# Mutating a minibinder against ABO_0585

The starting design is a 66-residue minibinder that lays two helices against its target, the UPF0102 protein ABO_0585 from Oceanospirillales.

Target sequence: MPLLRSKKNTGRDAEKRAAKWLTGQGLSIVERNFHCRQGEIDLILLDQETLVFTEVRWRKHQSYGGALASVDQHKQRRLINAAQHFLARHPEHHHRPCRFDVLGMEPDSQQAVLYQWIQNAFYSE

Starting design: DLEEKIRTGEELLRRFAAEFDRIVRAARGEIPKSREELRRDVASFRFRFKVFLKFLGRLLEEIRRA

Structure prediction before any mutation:
């Protein structure tokens, strides 16, 4: 049986690709891999004045034509909590509109990566 | 530095007040916004305002102790 790589190492590669792709879409990086006790945020970006908290999802198996399903409620809560901790450390960002995005990524048979960007994937509630 | 935090708190309070006014005016139909845009604005405001209130609470405690 093949041994699974560390999730941290695989996540690093996916996050680097996601960061590059999203900056190609016009966003700018604020912070990568934000960690706190209650969770982590893969990418924090600016889309003009809007602060974007982004979950990067790497899919190993295709499902439903490559579209990503919504992030489950448990993961949403962890992302929201982590975003609150980020904002607590950064009062300079409190005035910015903010949103939660999901970037889905899956490999293509031609060494390309298929991207599905869901803006406003969920709201803080 | 306490004085810097006070300036930040004053500015943020002013910005949140202005943002709330825009949300209310949009809800009253005085500013054109779709229902989805308004929902997004409210969610973002609520989320950030909760964090701001915690910041203010800490700042007021620091002022009390100074």

On the binder's second helix, Phe47 and Val51 meet a largely nonpolar target patch, Ser44 and Arg48 hydrogen-bond to the target's backbone, and Glu36, Arg39, Arg40 and Ala43 gather around target Tyr123. The first helix rests on target His94 and His95.

All structures and outcomes here are computed predictions, untested by experiment. Each round mutates the parent sequence, meaning the best design so far.

## Tyrosine in place of Phe47

Phe47 nestles among target Ile80, Ala83, Gln84, Leu87, Cys98, Phe100 and Ser124. Does tyrosine here raise, lower or preserve binding?

It lowers predicted binding, and no reliable bound arrangement emerges. The added hydroxyl probably suits this mostly nonpolar pocket poorly.

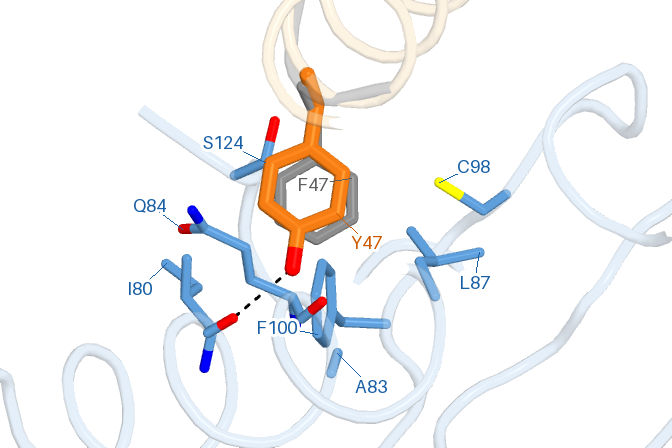
Tyrosine (orange) in place of Phe47 (gray), with target residues including Ile80, Leu87 and Phe100 in blue. Here and below, any dashes link polar atoms that lie close in one sampled model; the description keeps to bonds found in a majority of the models.

## Lysine in place of Leu12, tryptophan in place of Phe55

Leu12, on the first helix, touches target His94 and His95, while Phe55, on the second, touches target Pro91. True or false: lysine at 12 with tryptophan at 55 would outperform the parent sequence?

False, it is predicted to underperform, and its placement is uncertain. A charge at 12 may disturb nonpolar packing, but this round cannot separate the two mutations.

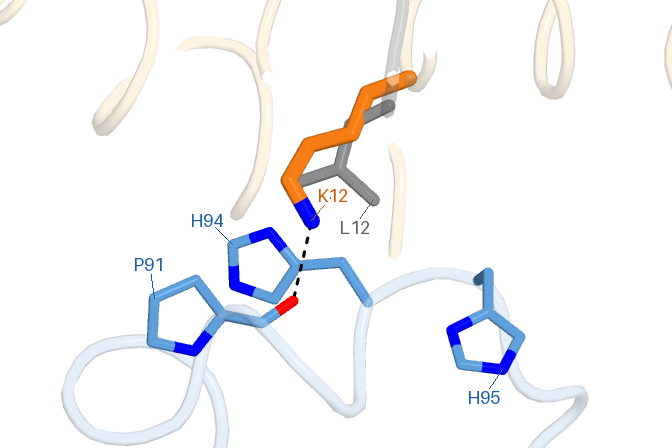
Lysine in place of Leu12, with target Pro91, His94 and His95.

## Histidine in place of Phe47

Phe47 fills the target pocket lined by Leu87 and Phe100. How does histidine here affect recognition of the target?

Predicted recognition suffers greatly, leaving no trustworthy picture of the complex. A smaller, polar ring likely fills the pocket less well and costs more to remove from water.

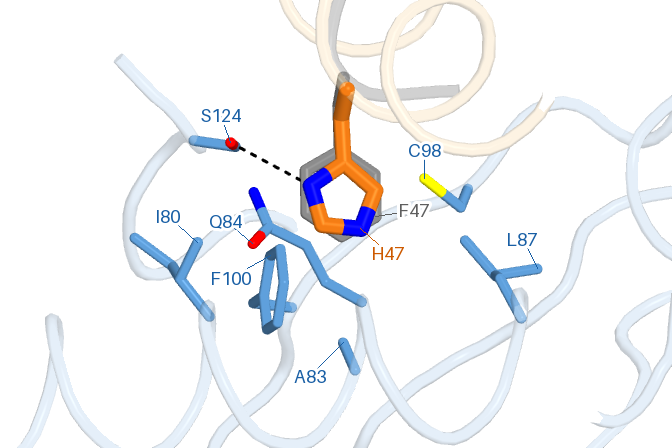
Histidine in place of Phe47, with target Leu87, Cys98 and Phe100.

## Leucine in place of Thr8

Thr8, on the first helix, only grazes target Pro91. Does leucine raise, lower or preserve binding?

It raises predicted binding and joins the parent sequence. Leu8 rests against Pro91, whose nonpolar ring plausibly favors a longer hydrocarbon partner, although binder Ala43 loosens from target Tyr123.

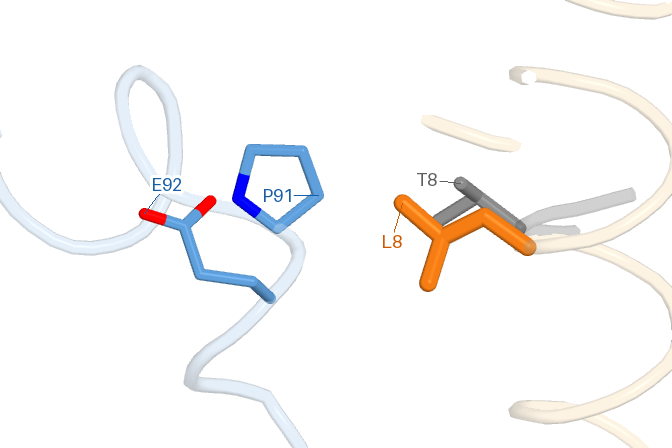
Leucine in place of Thr8, with target Pro91 and Glu92.

## Leucine in place of Lys50

Lys50, on the second helix, brushes target Gln84. True or false: leucine here would outperform the parent sequence?

False, the two are predicted to roughly tie, so Lys50 stays. Leu50 finds no lasting partner, and the salt bridge to target Glu125 passes from binder Arg46 to Arg39, perhaps an even trade.

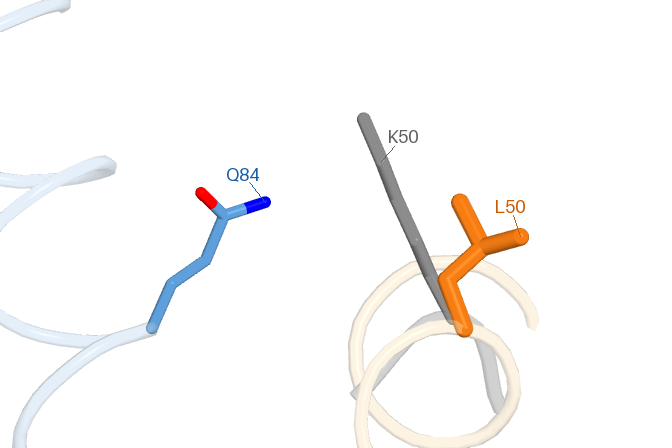
Leucine in place of Lys50, with target Gln84.

## Lysine in place of Arg15

Arg15, on the first helix, leans on target His95. What does lysine do to recognition?

Predicted recognition improves, and Lys15 is carried forward. It keeps both the positive charge and the packing against His95, so the contacts do not explain the gain.

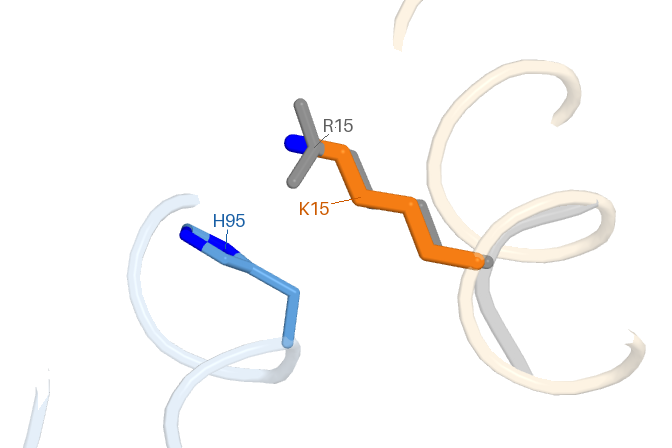
Lysine in place of Arg15, with target His95.

## Histidine in place of Ala43, tryptophan in place of Phe55

On the second helix, Ala43 skims target Tyr123 and Ser124, and Phe55 meets target Pro91. Do histidine at 43 and tryptophan at 55 together raise, lower or preserve binding?

They raise predicted binding, and both enter the parent sequence. His43 lies against target Tyr123 and Glu125, Trp55 spans target Pro91 and His94, and binder Phe52 now reaches His94 too. The larger rings probably cover more surface, though this round alone credits neither.

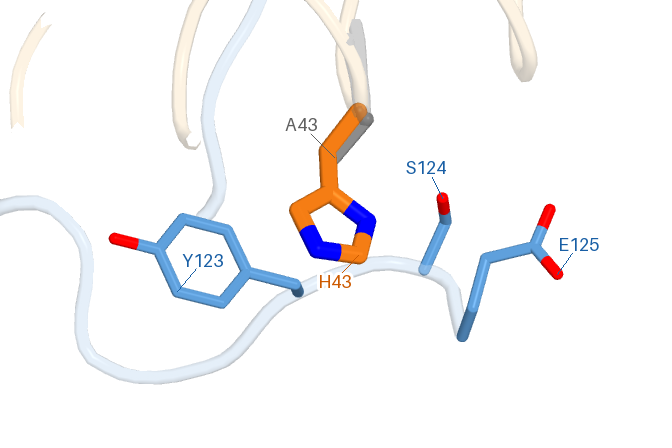
Histidine in place of Ala43, with target Tyr123, Ser124 and Glu125.

## Histidine in place of Phe47, serine in place of Phe52

Phe47 occupies the target's nonpolar pocket, and Phe52, further along the same helix, touches target His94. True or false: histidine at 47 with serine at 52 would outperform the parent sequence?

False, it is predicted to fall far behind, with no dependable placement. Histidine at 47 is very costly alone, so serine's share is unknown.

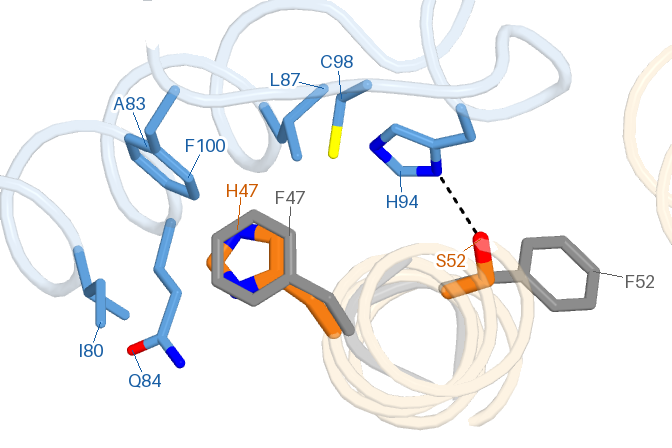
Histidine in place of Phe47 and serine in place of Phe52, with target Leu87, His94 and Phe100.

## Alanine in place of His43

His43 contacts target Tyr123 and Glu125. How does returning to alanine affect recognition?

Predicted recognition looks essentially the same, and the parent sequence keeps His43. Ala43 makes only glancing contact with target Tyr123, Ser124 and Glu125, which suggests that Trp55 supplies most of the earlier paired gain.

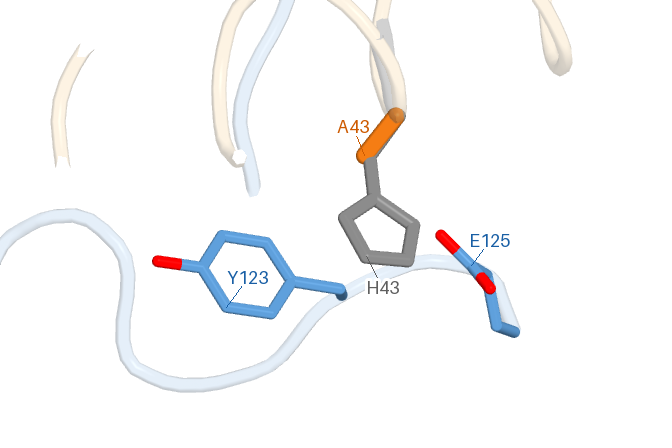
Alanine in place of His43, with target Tyr123 and Glu125.

## Arginine in place of Phe47, serine in place of Phe52

Phe47 sits against target Leu87 and Phe100, and Phe52 against target His94. Do arginine at 47 and serine at 52 raise, lower or preserve binding?

They lower predicted binding sharply, and the binder's position cannot be established. Burying a charge in the pocket is a likely cause, though losing the ring at 52 may contribute.

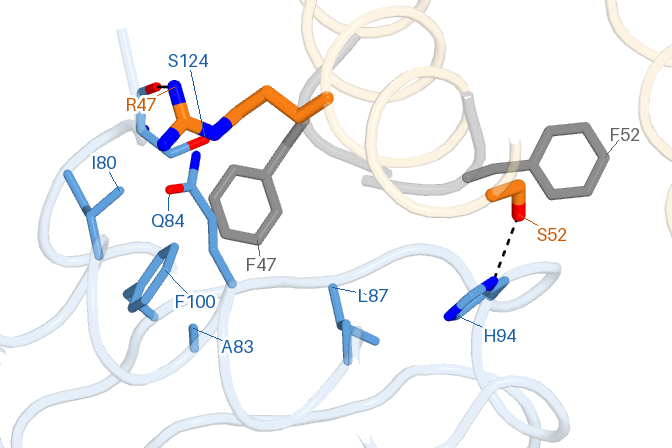
Arginine in place of Phe47 and serine in place of Phe52, with target Leu87, His94 and Phe100.

## Phenylalanine in place of Leu12, isoleucine in place of Phe52

Leu12 touches target His94 and His95, and Phe52 shares His94. True or false: phenylalanine at 12 with isoleucine at 52 would outperform the parent sequence?

False, it is predicted to do far worse. Both new residues touch His94, but position 12 loses His95, binder Leu8 leaves target Pro91, and binder Phe16 leaves His94. The altered shapes seem to unsettle the first helix's fit.

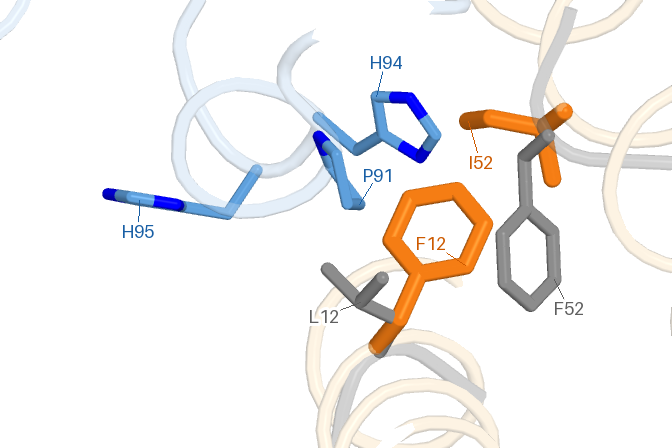
Phenylalanine in place of Leu12 and isoleucine in place of Phe52, with target Pro91, His94 and His95.

## Methionine in place of Phe47

Phe47 reaches across the pocket from target Ile80 to Phe100. What effect does methionine have on recognition?

Predicted recognition is about unchanged, so Phe47 remains. Met47 keeps target Gln84, Cys98, Phe100 and Ser124 but loses Ile80, Ala83 and Leu87, while binder His43 gains a backbone hydrogen bond to Ser124. Nonpolar bulk apparently matters more here than an aromatic ring.

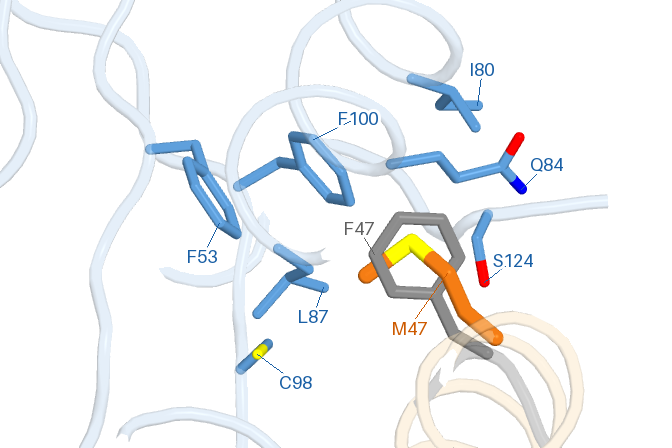
Methionine in place of Phe47, with target Gln84, Cys98, Phe100 and Ser124.

## Serine in place of Lys15, phenylalanine in place of Trp55

Lys15 rests on target His95, and Trp55 covers target Pro91 and His94. Do serine at 15 and phenylalanine at 55 raise, lower or preserve binding?

They lower predicted binding. Ser15 scarcely reaches His95, Phe55 keeps only Pro91, and binder Phe52 loses His94. Both smaller side chains give up contact, so either could be responsible.

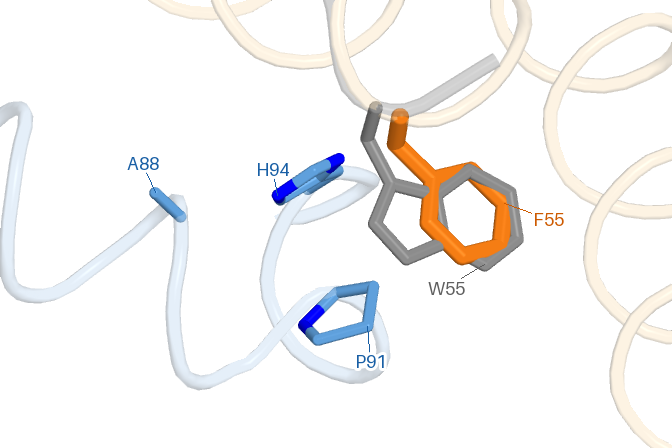
Phenylalanine in place of Trp55, with target Ala88, Pro91 and His94.

## Tyrosine in place of Phe52

Phe52 lies against target His94. True or false: tyrosine here would outperform the parent sequence?

False, the prediction is a near tie, and Phe52 stays. Tyr52 holds the same contact, so its hydroxyl appears tolerated without adding anything.

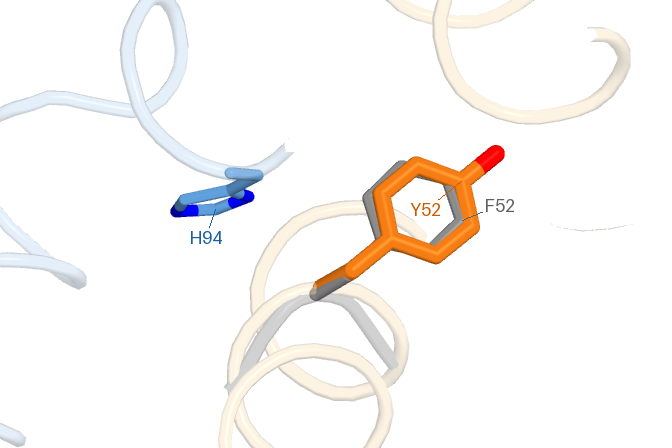
Tyrosine in place of Phe52, with target His94.

## Histidine in place of Glu19

Glu19, on the first helix, has only faint contact with target His95. How does histidine change recognition?

Predicted recognition suffers. Yet His19 settles against His95, and binder Arg48 gains a hydrogen bond to that residue's backbone and contact with target Pro97. These added contacts do not explain the decline, although the lost negative charge might matter.

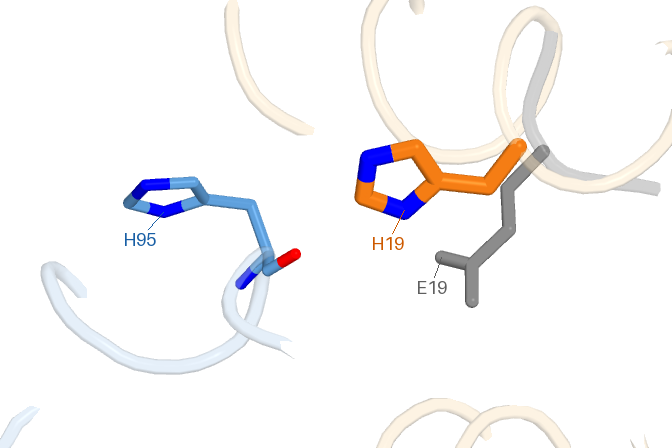
Histidine in place of Glu19, with target His95.

## Phenylalanine in place of Leu12

Leu12 fits against target His94 and His95. Does phenylalanine, on its own, raise, lower or preserve binding?

It lowers predicted binding greatly. Phe12 leaves both histidines for target Pro91, while binder Leu8 loses Pro91 and binder Phe52 loses His94. The rigid ring is probably too bulky for leucine's niche, which could also account for the earlier result with isoleucine at 52.

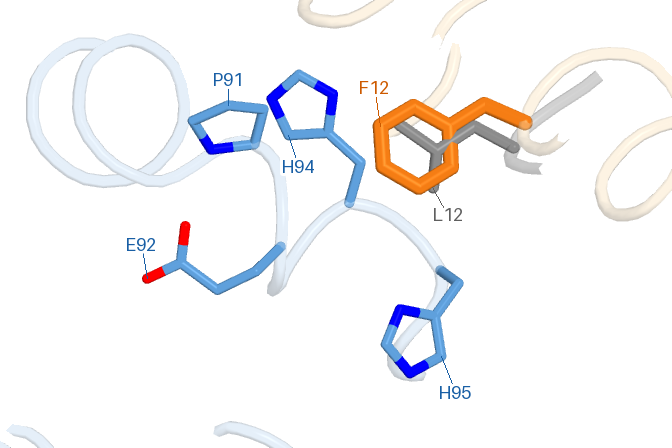
Phenylalanine in place of Leu12, with target Pro91, Glu92, His94 and His95.

## Serine in place of Phe16

Phe16, on the first helix, presses on target His94. True or false: serine here would outperform the parent sequence?

False, it is predicted to underperform by a wide margin. Ser16 makes no consistent contact with the target, and binder Phe52 also loses His94. The large ring likely both covers that histidine and supports neighboring binder side chains.

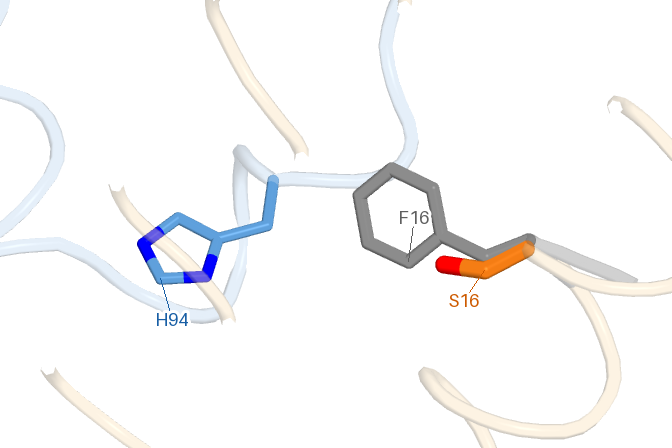
Serine in place of Phe16, with target His94.

## Isoleucine in place of Val51

Val51, on the second helix, meets Gln84, Leu87 and Ala88 on a target helix. What does isoleucine do to recognition?

Predicted recognition looks much the same, and Val51 is retained. Ile51 touches the same residues, suggesting room for an extra carbon but little to gain from it.

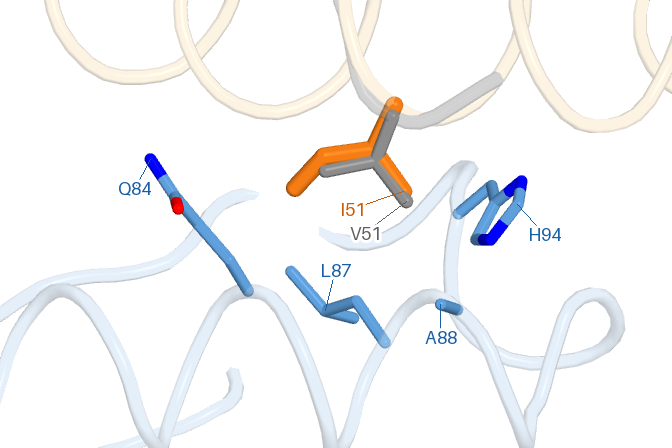
Isoleucine in place of Val51, with target Gln84, Leu87 and Ala88.

## Glutamine in place of Leu12

Leu12 offers a nonpolar surface to target His94 and His95. Does glutamine raise, lower or preserve binding?

It lowers predicted binding. Gln12 touches His95 and hydrogen-bonds to its side chain and backbone, but loses His94. Binder Arg48 also bonds to the His95 backbone, and binder Leu8 reaches target Glu92. The new bonds may fail to repay the lost packing and the cost of burying an amide.

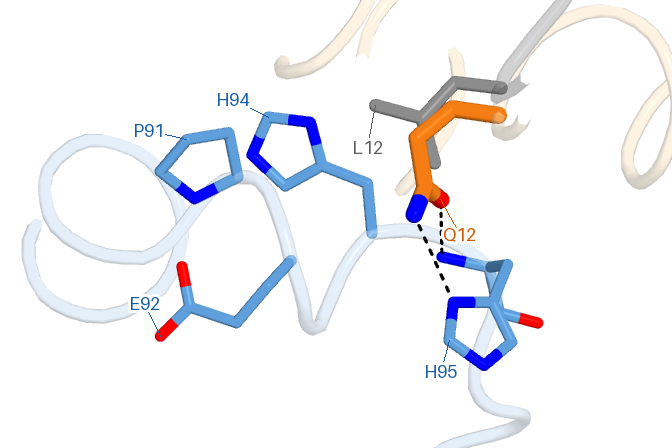
Glutamine in place of Leu12, with target Pro91, Glu92, His94 and His95.

## The resulting design

The best design in the series has leucine in place of Thr8, lysine in place of Arg15, histidine in place of Ala43 and tryptophan in place of Phe55. It is predicted to bind far better than the starting design, and its interface is modelled with confidence.

Final sequence: DLEEKIRLGEELLRKFAAEFDRIVRAARGEIPKSREELRRDVHSFRFRFKVFLKWLGRLLEEIRRA

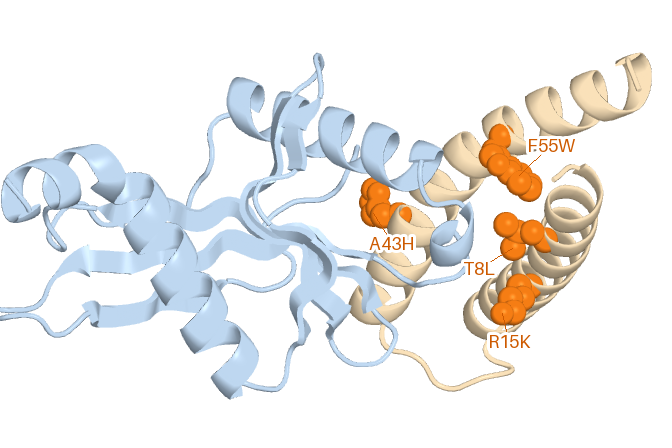
The whole final complex, with the target pale blue, the binder pale orange and side chains that differ from the start as orange spheres.

## What this target wants from a binder

The predictions favor nonpolar bulk at binder position 47, either phenylalanine or methionine, in the pocket around target Cys98 and Phe100, with valine or isoleucine nearby at 51. Around target Pro91, His94 and His95, they favor a closely fitted binder cluster: leucine at 8 and 12, lysine at 15, phenylalanine at 16 and tryptophan at 55, with phenylalanine or tyrosine serving at 52.

Binder positions 43 and 50, near the end of the target chain, appear more forgiving. The hydrogen bonds from binder Glu36, Ser44 and Arg48 appear in both the starting and final designs, but no round tests them.

The predictions argue against polar or charged groups at 47, phenylalanine or a polar side chain at 12, serine at 16 and histidine in place of Glu19. Added contacts alone are a poor guide, since a variant can gain hydrogen bonds and still be predicted to bind less well.